Engineer: The target is a DUF4288 domain-containing protein from Bacillaceae: MENIYSVKLLFEHISSPESMPNKTFEETINIVRAAKIEDVDGLVKEHFKDVTYTNAFGEITTIKLVMILDIFELVDSLEKSLEFVEVYSHHIILDDEVFIEKGY

The starting nanobody, numbered sequentially along its chain, is: QVQLVESGGGVVQAGGSLRLSCAASGSTVSLNDMAWYRQAPGNVRRLVAAISGDGSRTNYEDSVRGRFTISRDNAENTVSLQMNSLKPEDTAIYYCNVRRYIPSRGELIDSWGQGTQVTVSS

The two are predicted to dock like this:
């Protein structure tokens, strides 16, 4: 029996020859089936190999999977309906001081 | 899907100015490179200007360098093209573009707006 996981992934976009002053990252959420949670890491790394594309400046950009940020096991079956299916959940407990300090 | 809507085109006398705007919706484009292209009658669509996701880099076709300025406002999800010292040869339909690579699909996707007409009279 297979379970359904959502995985939050972090990718880095590496431009050559001149990089922007700051590194560029992309977060994605993907659905994957696996028999157990321990299999997810290997499945993700096998699927998301380094790739390249040509950006708007004619430069090669490499996209690398940096890490798995989070794994969430879905409760719902995706076979019945895709309406309002919970695919990710994370509780956040916030300090008022943190909001004020970030400002923006 | 990203949806792009261009505006600001029109008819202007040679030497005049126009400012084109492109509004993006349906997805966050703040880290994507964006560009303006143009297509004159009977010609292929060609790059006019490009801007990096954070706005720190720009590139221009030689014929517009020094006359056109591309800029972006990531808070408003817009990219603009300020066109000064317009010439009759700048007459074209101007298109906004965003290029995205989708890791899970292994696909490079270009999204285009409907275009806005710029006509420069002599």
């Amino acid at each position: 029996m297979e379970n359904i996981y959502s995985v939050k992934l972090l990718f880095e976009h590496i431009s050559s020859p001149e990089s922007m002053p700051n590194k560029t990252f992309e977060e994605t959420i993907n659905i994957v089936r696996a028999a157990k949670i321990e299999d997810v890491d290997g499945l993700v790394k096998e699927h998301f190999k380094d790739v390249t594309y040509t950006n708007a400046f004619g430069e090669i950009t490499t996209i690398k999977l940096v890490m798995i940020l989070d794994i969430f096991e879905l409760v719902d079956s995706l076979e019945k309906s895709l309406e309002f299916v919970e695919v990710y959940s994370h509780h956040i407990i916030l300090d008022d001081e943190v909001f004020i300090e970030k400002g923006y | 899907q990203v949806q792009l809507v261009e505006s600001g085109g029109g008819v202007v006398q040679a030497g005049g100015s126009l400012r084109l705007s492109c509004a993006a919706s349906g997805s966050t484009v703040s880290l994507n490179d964006m560009a303006w292209y143009r297509q004159a009658p009977g010609n292929v669509r060609r790059l006019v200007a490009a801007i990096s996701g954070d706005g720190s880099r720009t590139n221009y076709e030689d014929s517009v360098r020094g006359r056109f300025t591309i800029s972006r406002d990531n808070a408003e999800n817009t990219v603009s093209l300020q066109m000064n010292s317009l010439k009759p040869e700048d007459t074209a339909i101007y298109y906004c573009n965003v290029r995205r690579y989708i890791p899970s699909r292994g696909e490079l996707i270009d999204s285009w707006g409907q275009g806005t007409q710029v006509t420069v009279s002599s």

Analyst: All structures and binding changes here come from a computational model assessing predicted interfaces, not from measurement.

Engineer: What does A50D/P103S do? Ala50 in CDR2 rests against target Phe57, and Pro103 in CDR3 against target Phe11 and Phe48.

Analyst: Predicted binding is weaker, and the mutant cannot be placed reliably. Both mutations put polar groups beside aromatic rings, which may be costly, but their effects can't be separated.

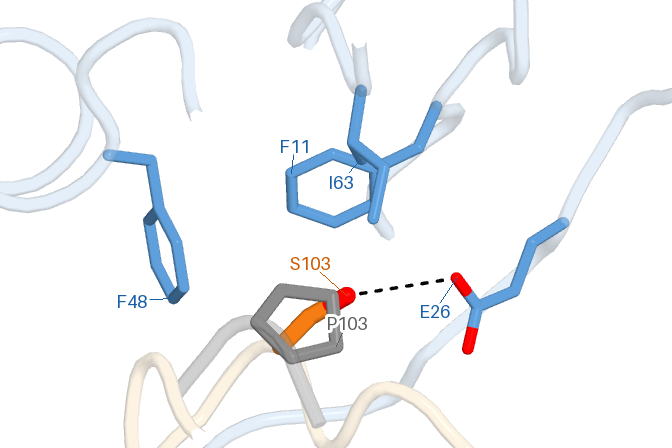
P103S near target Phe11, Phe48 and Ile63, with the old side chain gray, the new one orange and target residues blue. Throughout, dashed lines are the polar contacts of just the one model drawn; a bond that most other predictions lack is treated as absent in the text.

Engineer: And R57W/G106N? The binder's Arg57 in CDR2 lies against target Phe57 and forms a salt bridge with target Glu59. Gly106 in CDR3 has no lasting contact.

Analyst: The mutant scores above the start and becomes the incumbent. Trp57 loses the salt bridge but keeps target Phe57, reaches Ser19, Met20 and Pro21, and hydrogen-bonds to Ser19. Asn106 just grazes target Val51. Either mutation could be responsible.

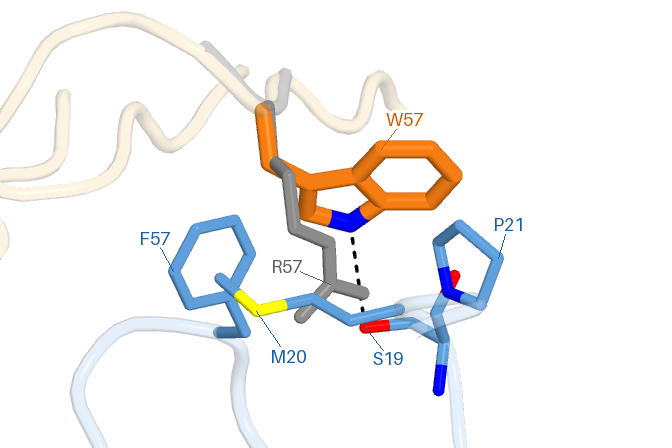
R57W near target Ser19, Met20, Pro21 and Phe57, with the old binder laid onto the new pose.

Engineer: How about D33A/R100P? Asp33 in CDR1 contacts target Phe57, and Arg100 in CDR3 brushes target Glu26.

Analyst: The modelled interaction gets weaker. Ala33 still meets Phe57, Pro100 has no stable partner, and the pose moves. Pro103 and Asn106 gain hydrogen bonds to target His47, but Tyr101 leaves target Val51 and Tyr53, and Trp57 leaves target Pro21. Proline's rigid backbone may reshape CDR3, though the alanine could also contribute.

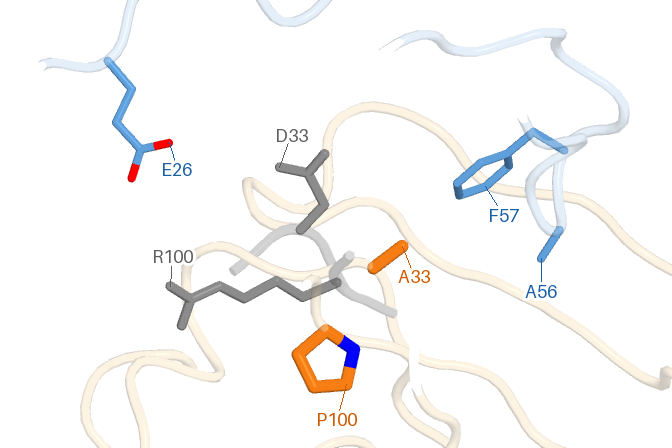
D33A/R100P with target Glu26, Ala56 and Phe57.

Engineer: What about A50P/R99F? Ala50 touches target Phe57. Arg99 in CDR3 hydrogen-bonds to the backbone of target Thr54 and lies along Asn55 and Ala56.

Analyst: It is a poorer predicted binder. Pro50 contacts target Ala56 and Phe57, while Phe99 finds no consistent partner. Trp57 also loses its packing with target Ser19, and Tyr101 with target Tyr53. The phenyl ring may fit this stretch badly, but it isn't tested alone.

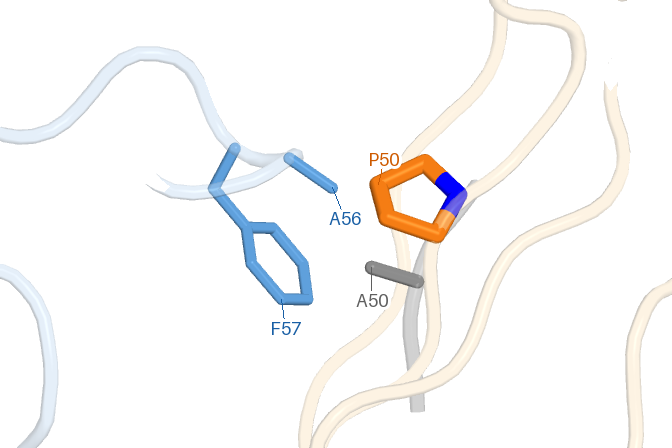
A50P beside target Ala56 and Phe57.

Engineer: What happens with R105L? This CDR3 arginine has no lasting target contact.

Analyst: Predicted binding is sharply reduced. Leu105 has no lasting contact either, so the contacts don't explain the drop.

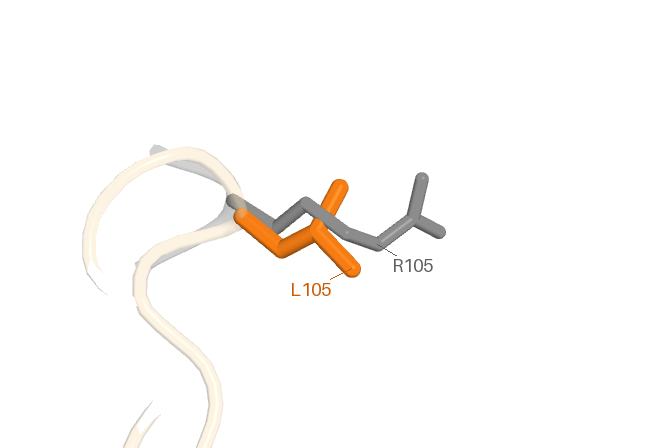
R105L, with no target residue near enough to draw.

Engineer: And L108V? Leu108 in CDR3 sits against target Tyr53.

Analyst: Predicted binding is stronger, so valine joins the incumbent. It keeps the Tyr53 contact while its neighbours rearrange. Tyr101 trades target Val51 and Tyr53 for Phe48, and Pro103 and Asn106 gain hydrogen bonds to target His47, although Trp57 loses target Pro21. The shorter, branched side chain may let CDR3 settle better against His47 and Phe48.

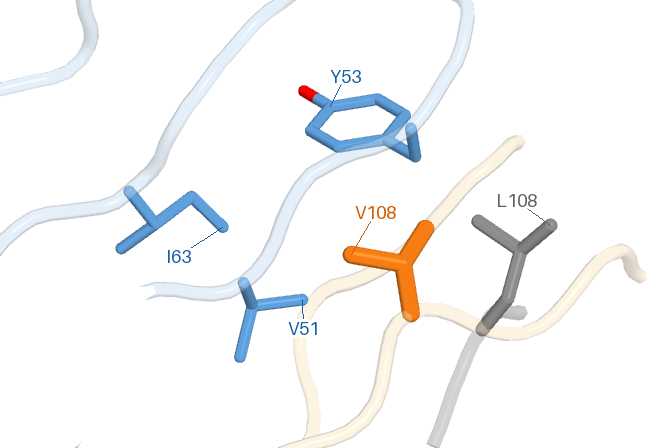
L108V near target Val51, Tyr53 and Ile63.

Engineer: What does A50T/T58S do in CDR2? Ala50 now contacts target Ala56 and Phe57, and Thr58 only skims that phenylalanine.

Analyst: Predicted binding is essentially unchanged, and the incumbent stays. Both new residues keep the old contacts, so there seems to be room for a modest, uncharged side chain at 50.

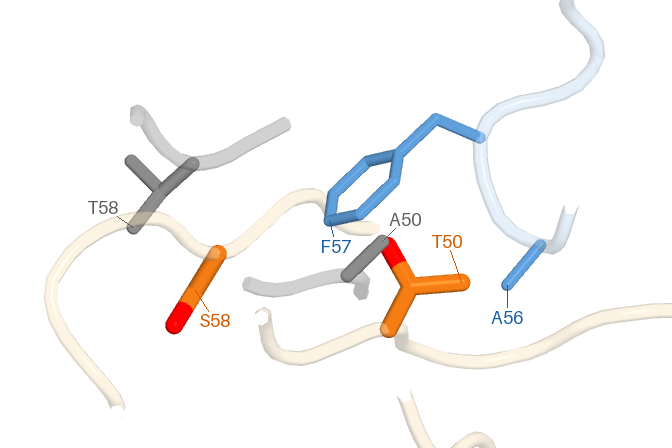
A50T/T58S beside target Ala56 and Phe57.

Engineer: What about R105L on this incumbent, where Arg105 brushes target His47?

Analyst: This time it scores about level. Leu105 makes the same glancing contact. The earlier mutant had Leu108, so the effect may depend on the surrounding loop.

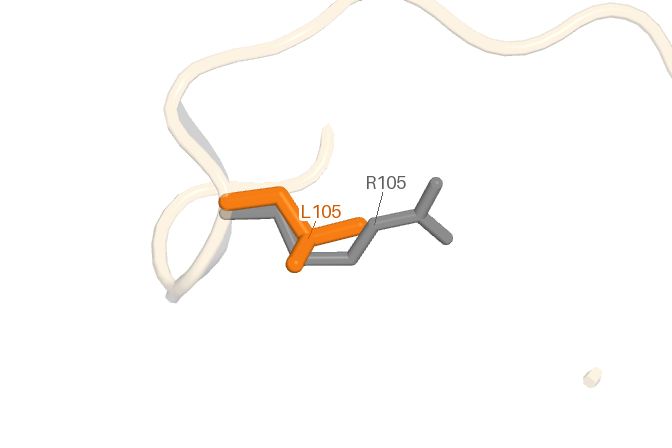
R105L, with no target residue within drawing range.

Engineer: And I51T/N106I? Ile51 in CDR2 grazes target Phe57. Asn106 now hydrogen-bonds to the backbone of target His47 and Lys49, and nestles against His47 and Phe48.

Analyst: The mutant scores far below the incumbent, with no dependable docking position. Isoleucine's side chain can't make those hydrogen bonds. Position 51 usually faces a nanobody's core, though, so threonine there could also unsettle CDR2.

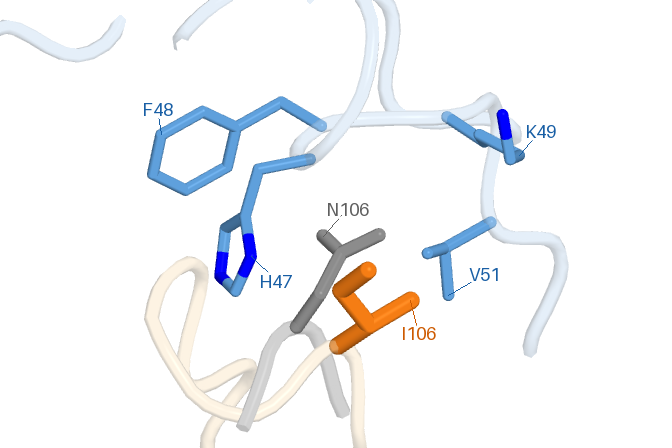
N106I with target His47, Phe48, Lys49 and Val51.

Engineer: How does S104D/V108L fare? Ser104 in CDR3 hydrogen-bonds through its backbone to target His47, and Val108 contacts target Tyr53.

Analyst: Predicted binding is much weaker, and the placement is uncertain. Restoring leucine undoes an earlier gain, and aspartate may add an awkward charge near His47. Their shares of the loss are unknown.

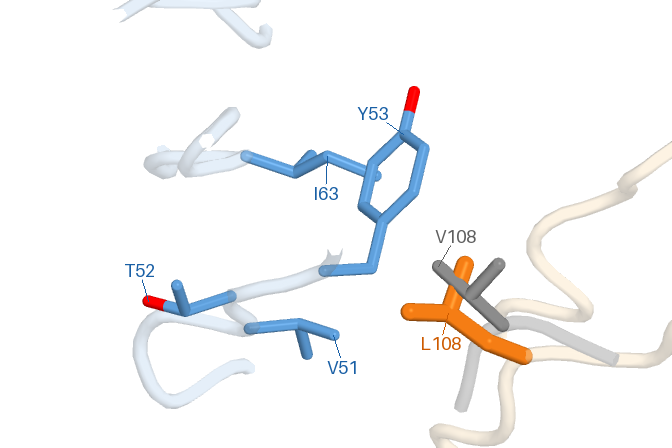
V108L near target Val51, Thr52, Tyr53 and Ile63.

Engineer: What about R105K, at the arginine that brushes target His47?

Analyst: The modelled interaction stays about the same. Lysine keeps the charge and the faint contact, as fits a position at the interface's edge.

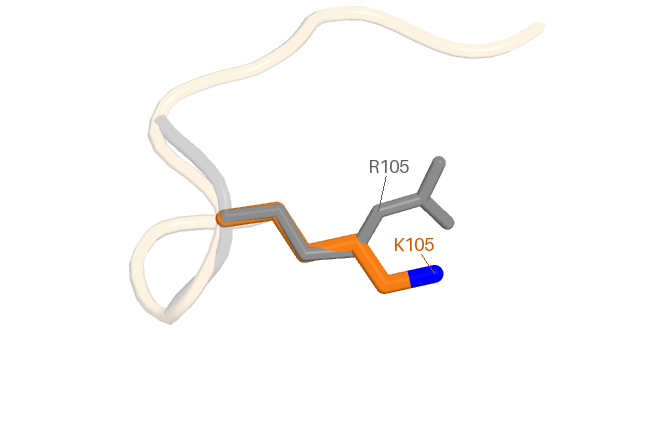
R105K, with no target residue close enough to show.

Engineer: And R99T? Arg99 now hydrogen-bonds to the backbone of target Thr54 and Asn55.

Analyst: Predicted binding is reduced. Thr99 contacts target Tyr53 instead. It is probably too short to reach along to Asn55, and gives little back for the lost hydrogen bonds.

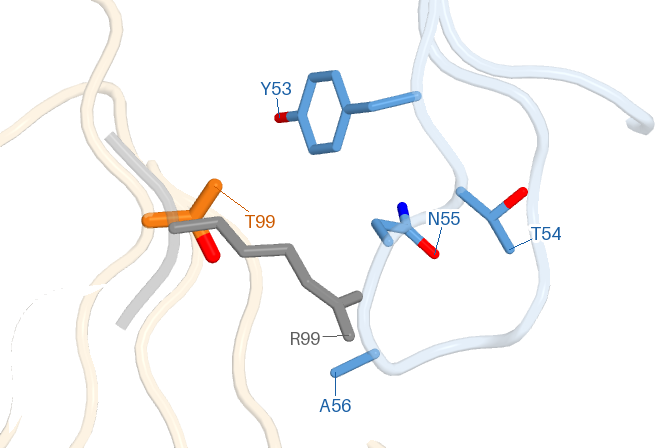
R99T with target Tyr53, Thr54, Asn55 and Ala56.

Engineer: What does W57R/N106Q do? Trp57 now contacts only target Phe57, while Asn106 holds target His47, Phe48 and Lys49.

Analyst: It is a far poorer predicted binder. Arg57 keeps Phe57 and restores the salt bridge to target Glu59. Gln106 retains only the His47 backbone bond. Tyr101 and Pro103 leave target Phe48, the tyrosine for Val51 and Tyr53 and the proline for Phe11, and Pro103 loses its His47 bond. Glutamine's extra carbon may displace the loop, though this pair doesn't isolate it.

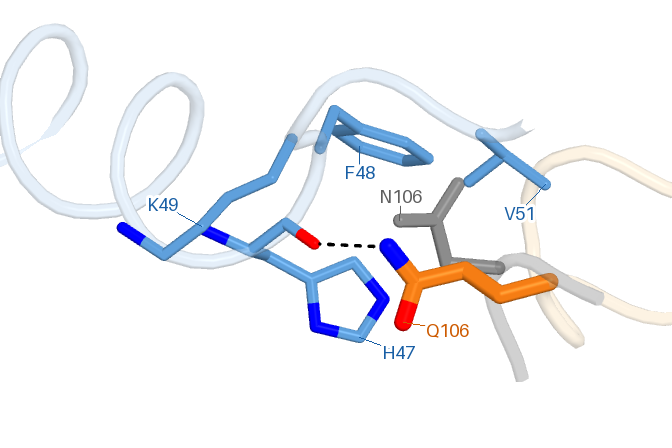
N106Q with target His47, Phe48, Lys49 and Val51.

Engineer: How about I51L/R99K? Ile51 skims target Phe57, and Arg99 bonds to the target's Thr54 and Asn55 backbone.

Analyst: This scores below the incumbent. Leu51 still skims Phe57, but Asp33 loses contact with it. Lys99 lies along target Tyr53, Thr54 and Asn55 without the hydrogen bonds. Positive charge apparently can't stand in for arginine's guanidinium group, although Leu51 may share the blame.

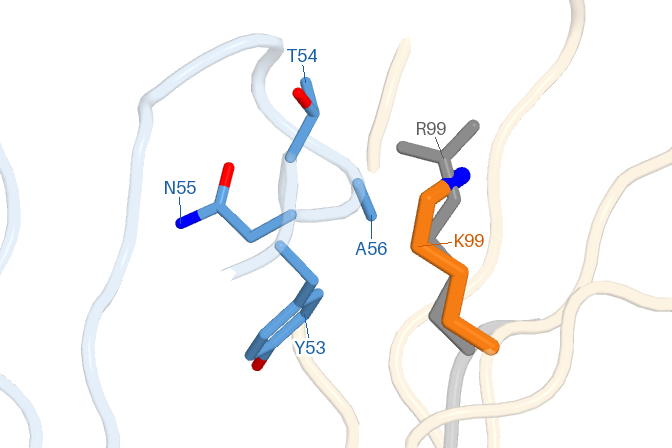
R99K with target Tyr53, Thr54, Asn55 and Ala56.

Engineer: And Y101F/N106G? Tyr101 in CDR3 touches target Phe48 and Ile63, and Asn106 bonds to the target's His47 and Lys49 backbone.

Analyst: The modelled interaction gets weaker. Phe101 keeps Ile63 but swaps Phe48 for target Val51 and Tyr53. Gly106 has no stable contact, Pro103 loses its His47 bond, and contacts shuffle around target Ala56 and Phe57. Removing the amide plausibly loosens the loop, but the missing tyrosine hydroxyl may matter too.

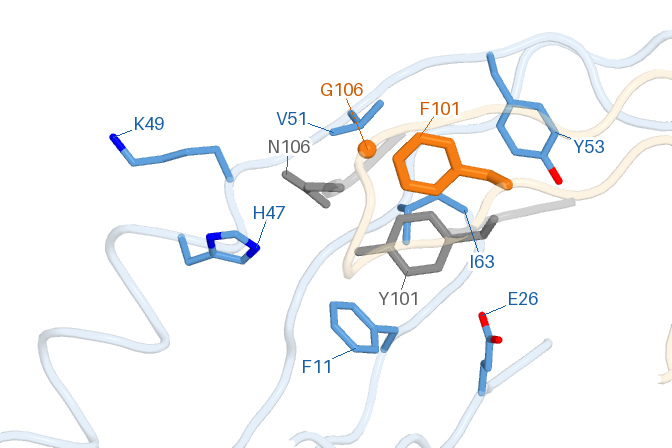
Y101F/N106G with target residues including His47, Lys49, Val51, Tyr53 and Ile63.

Engineer: What does N106S do alone, replacing that same link to target His47, Phe48 and Lys49?

Analyst: Predicted binding is weaker. Ser106 makes no lasting contact, Tyr101 loses target Phe48, and Ala50 and Ser52 lose target Ala56 and Phe57 respectively. Arg100 gains a salt bridge to target Glu26 and Arg99 gains some packing, without making up the loss. Serine seems too short to replace asparagine's amide.

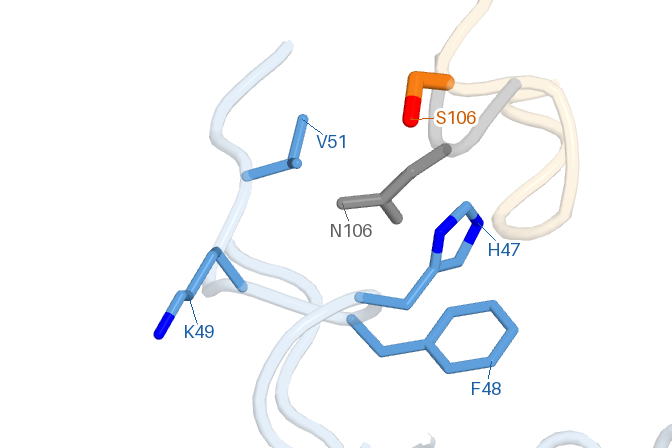
N106S with target His47, Phe48, Lys49 and Val51.

Engineer: What about W57R/R100Q? Trp57 rests against target Phe57, and Arg100 has no regular partner in the incumbent.

Analyst: Predicted binding is improved, making this the incumbent. Arg57 keeps Phe57 and pairs with target Glu59, while Gln100 has no regular partner either. The salt bridge is a plausible reason, though an indirect effect of Gln100 is possible. The result also points to Gln106 as the problem in W57R/N106Q.

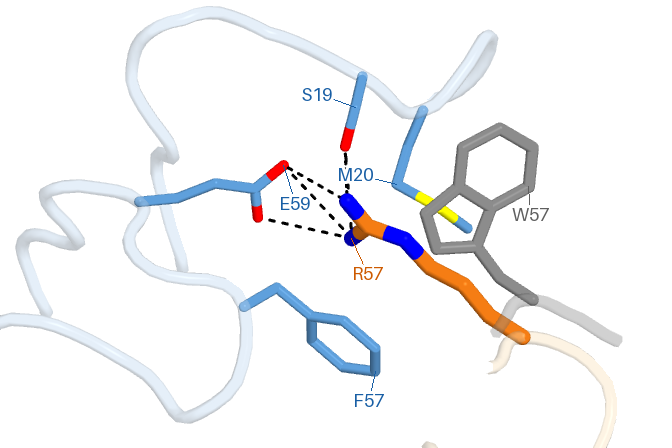
W57R near target Ser19, Met20, Phe57 and Glu59.

Engineer: And R99L/R105L? Arg99 bonds to the target's Thr54 and Asn55 backbone, and Arg105 grazes target His47.

Analyst: The mutant scores about even with the incumbent, which stays. Leu99 contacts target Tyr53 and Asn55, Leu105 still grazes His47, and Tyr101 loses target Phe48. Well-fitted hydrophobic packing may offset the missing hydrogen bonds, so they don't appear indispensable.

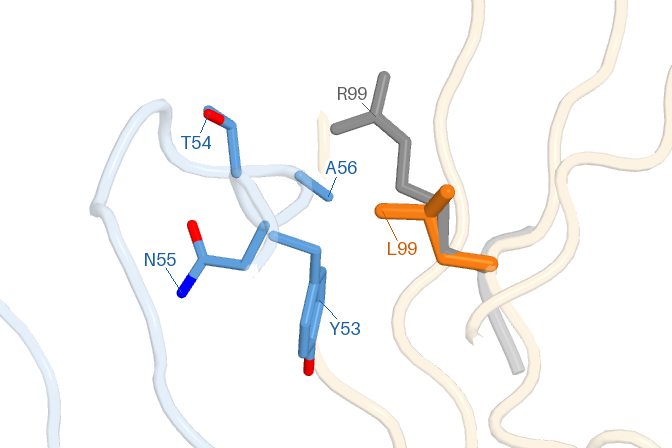
R99L with target Tyr53, Thr54, Asn55 and Ala56.

Engineer: How does D33N/A50P fare? Asp33 touches target Phe57, and Ala50 touches target Ala56 and Phe57.

Analyst: Predicted binding shows no clear change. Asn33 and Pro50 keep those contacts, suggesting that the charge at 33 matters little and that Phe99 was the likelier problem in A50P/R99F.

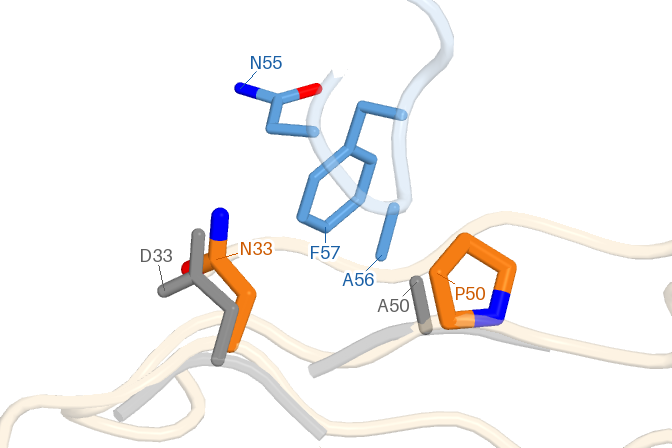
D33N/A50P with target Asn55, Ala56 and Phe57.

Engineer: Which design comes out best overall?

Analyst: The incumbent, which differs from the start by R100Q/G106N/L108V. It is a far better predicted binder, with a confidently modelled interface: QVQLVESGGGVVQAGGSLRLSCAASGSTVSLNDMAWYRQAPGNVRRLVAAISGDGSRTNYEDSVRGRFTISRDNAENTVSLQMNSLKPEDTAIYYCNVRQYIPSRNEVIDSWGQGTQVTVSS

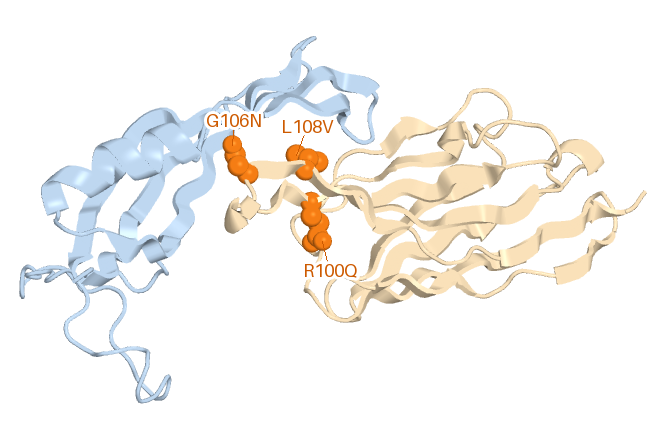
The whole final complex, with the target pale blue, the binder pale orange and side chains that differ from the start as orange spheres.

Engineer: So what does this target want from a binder?

Analyst: The predictions favor two gripping regions. In one, binder Asp33, Ala50, Ser52, Arg57 and Asn59 surround the target's Phe57 loop. Compact, uncharged side chains suit position 50, and arginine at 57 offers both ring contact and a salt bridge to target Glu59.

In the other, CDR3 covers the target from His47 to Asn55. Asn106 bonds to the His47 and Lys49 backbone, while the backbones of Pro103 and Ser104 also engage His47. Tyr101 meets target Phe48 and Ile63, and valine is preferred to leucine at 108, against target Tyr53. Position 99 favors arginine for the target's Thr54 and Asn55 backbone, with leucine apparently tolerated.

The predictions argue against threonine at 99 and against replacing Asn106, since every shorter, longer or hydrophobic substitute scores lower, though only serine is tested alone. Aspartate at 50 or 104, serine at 103 and proline at 100 are suspect, on paired evidence only. Even peripheral position 105 calls for care, because the same mutation there is costly in one loop setting and neutral in another.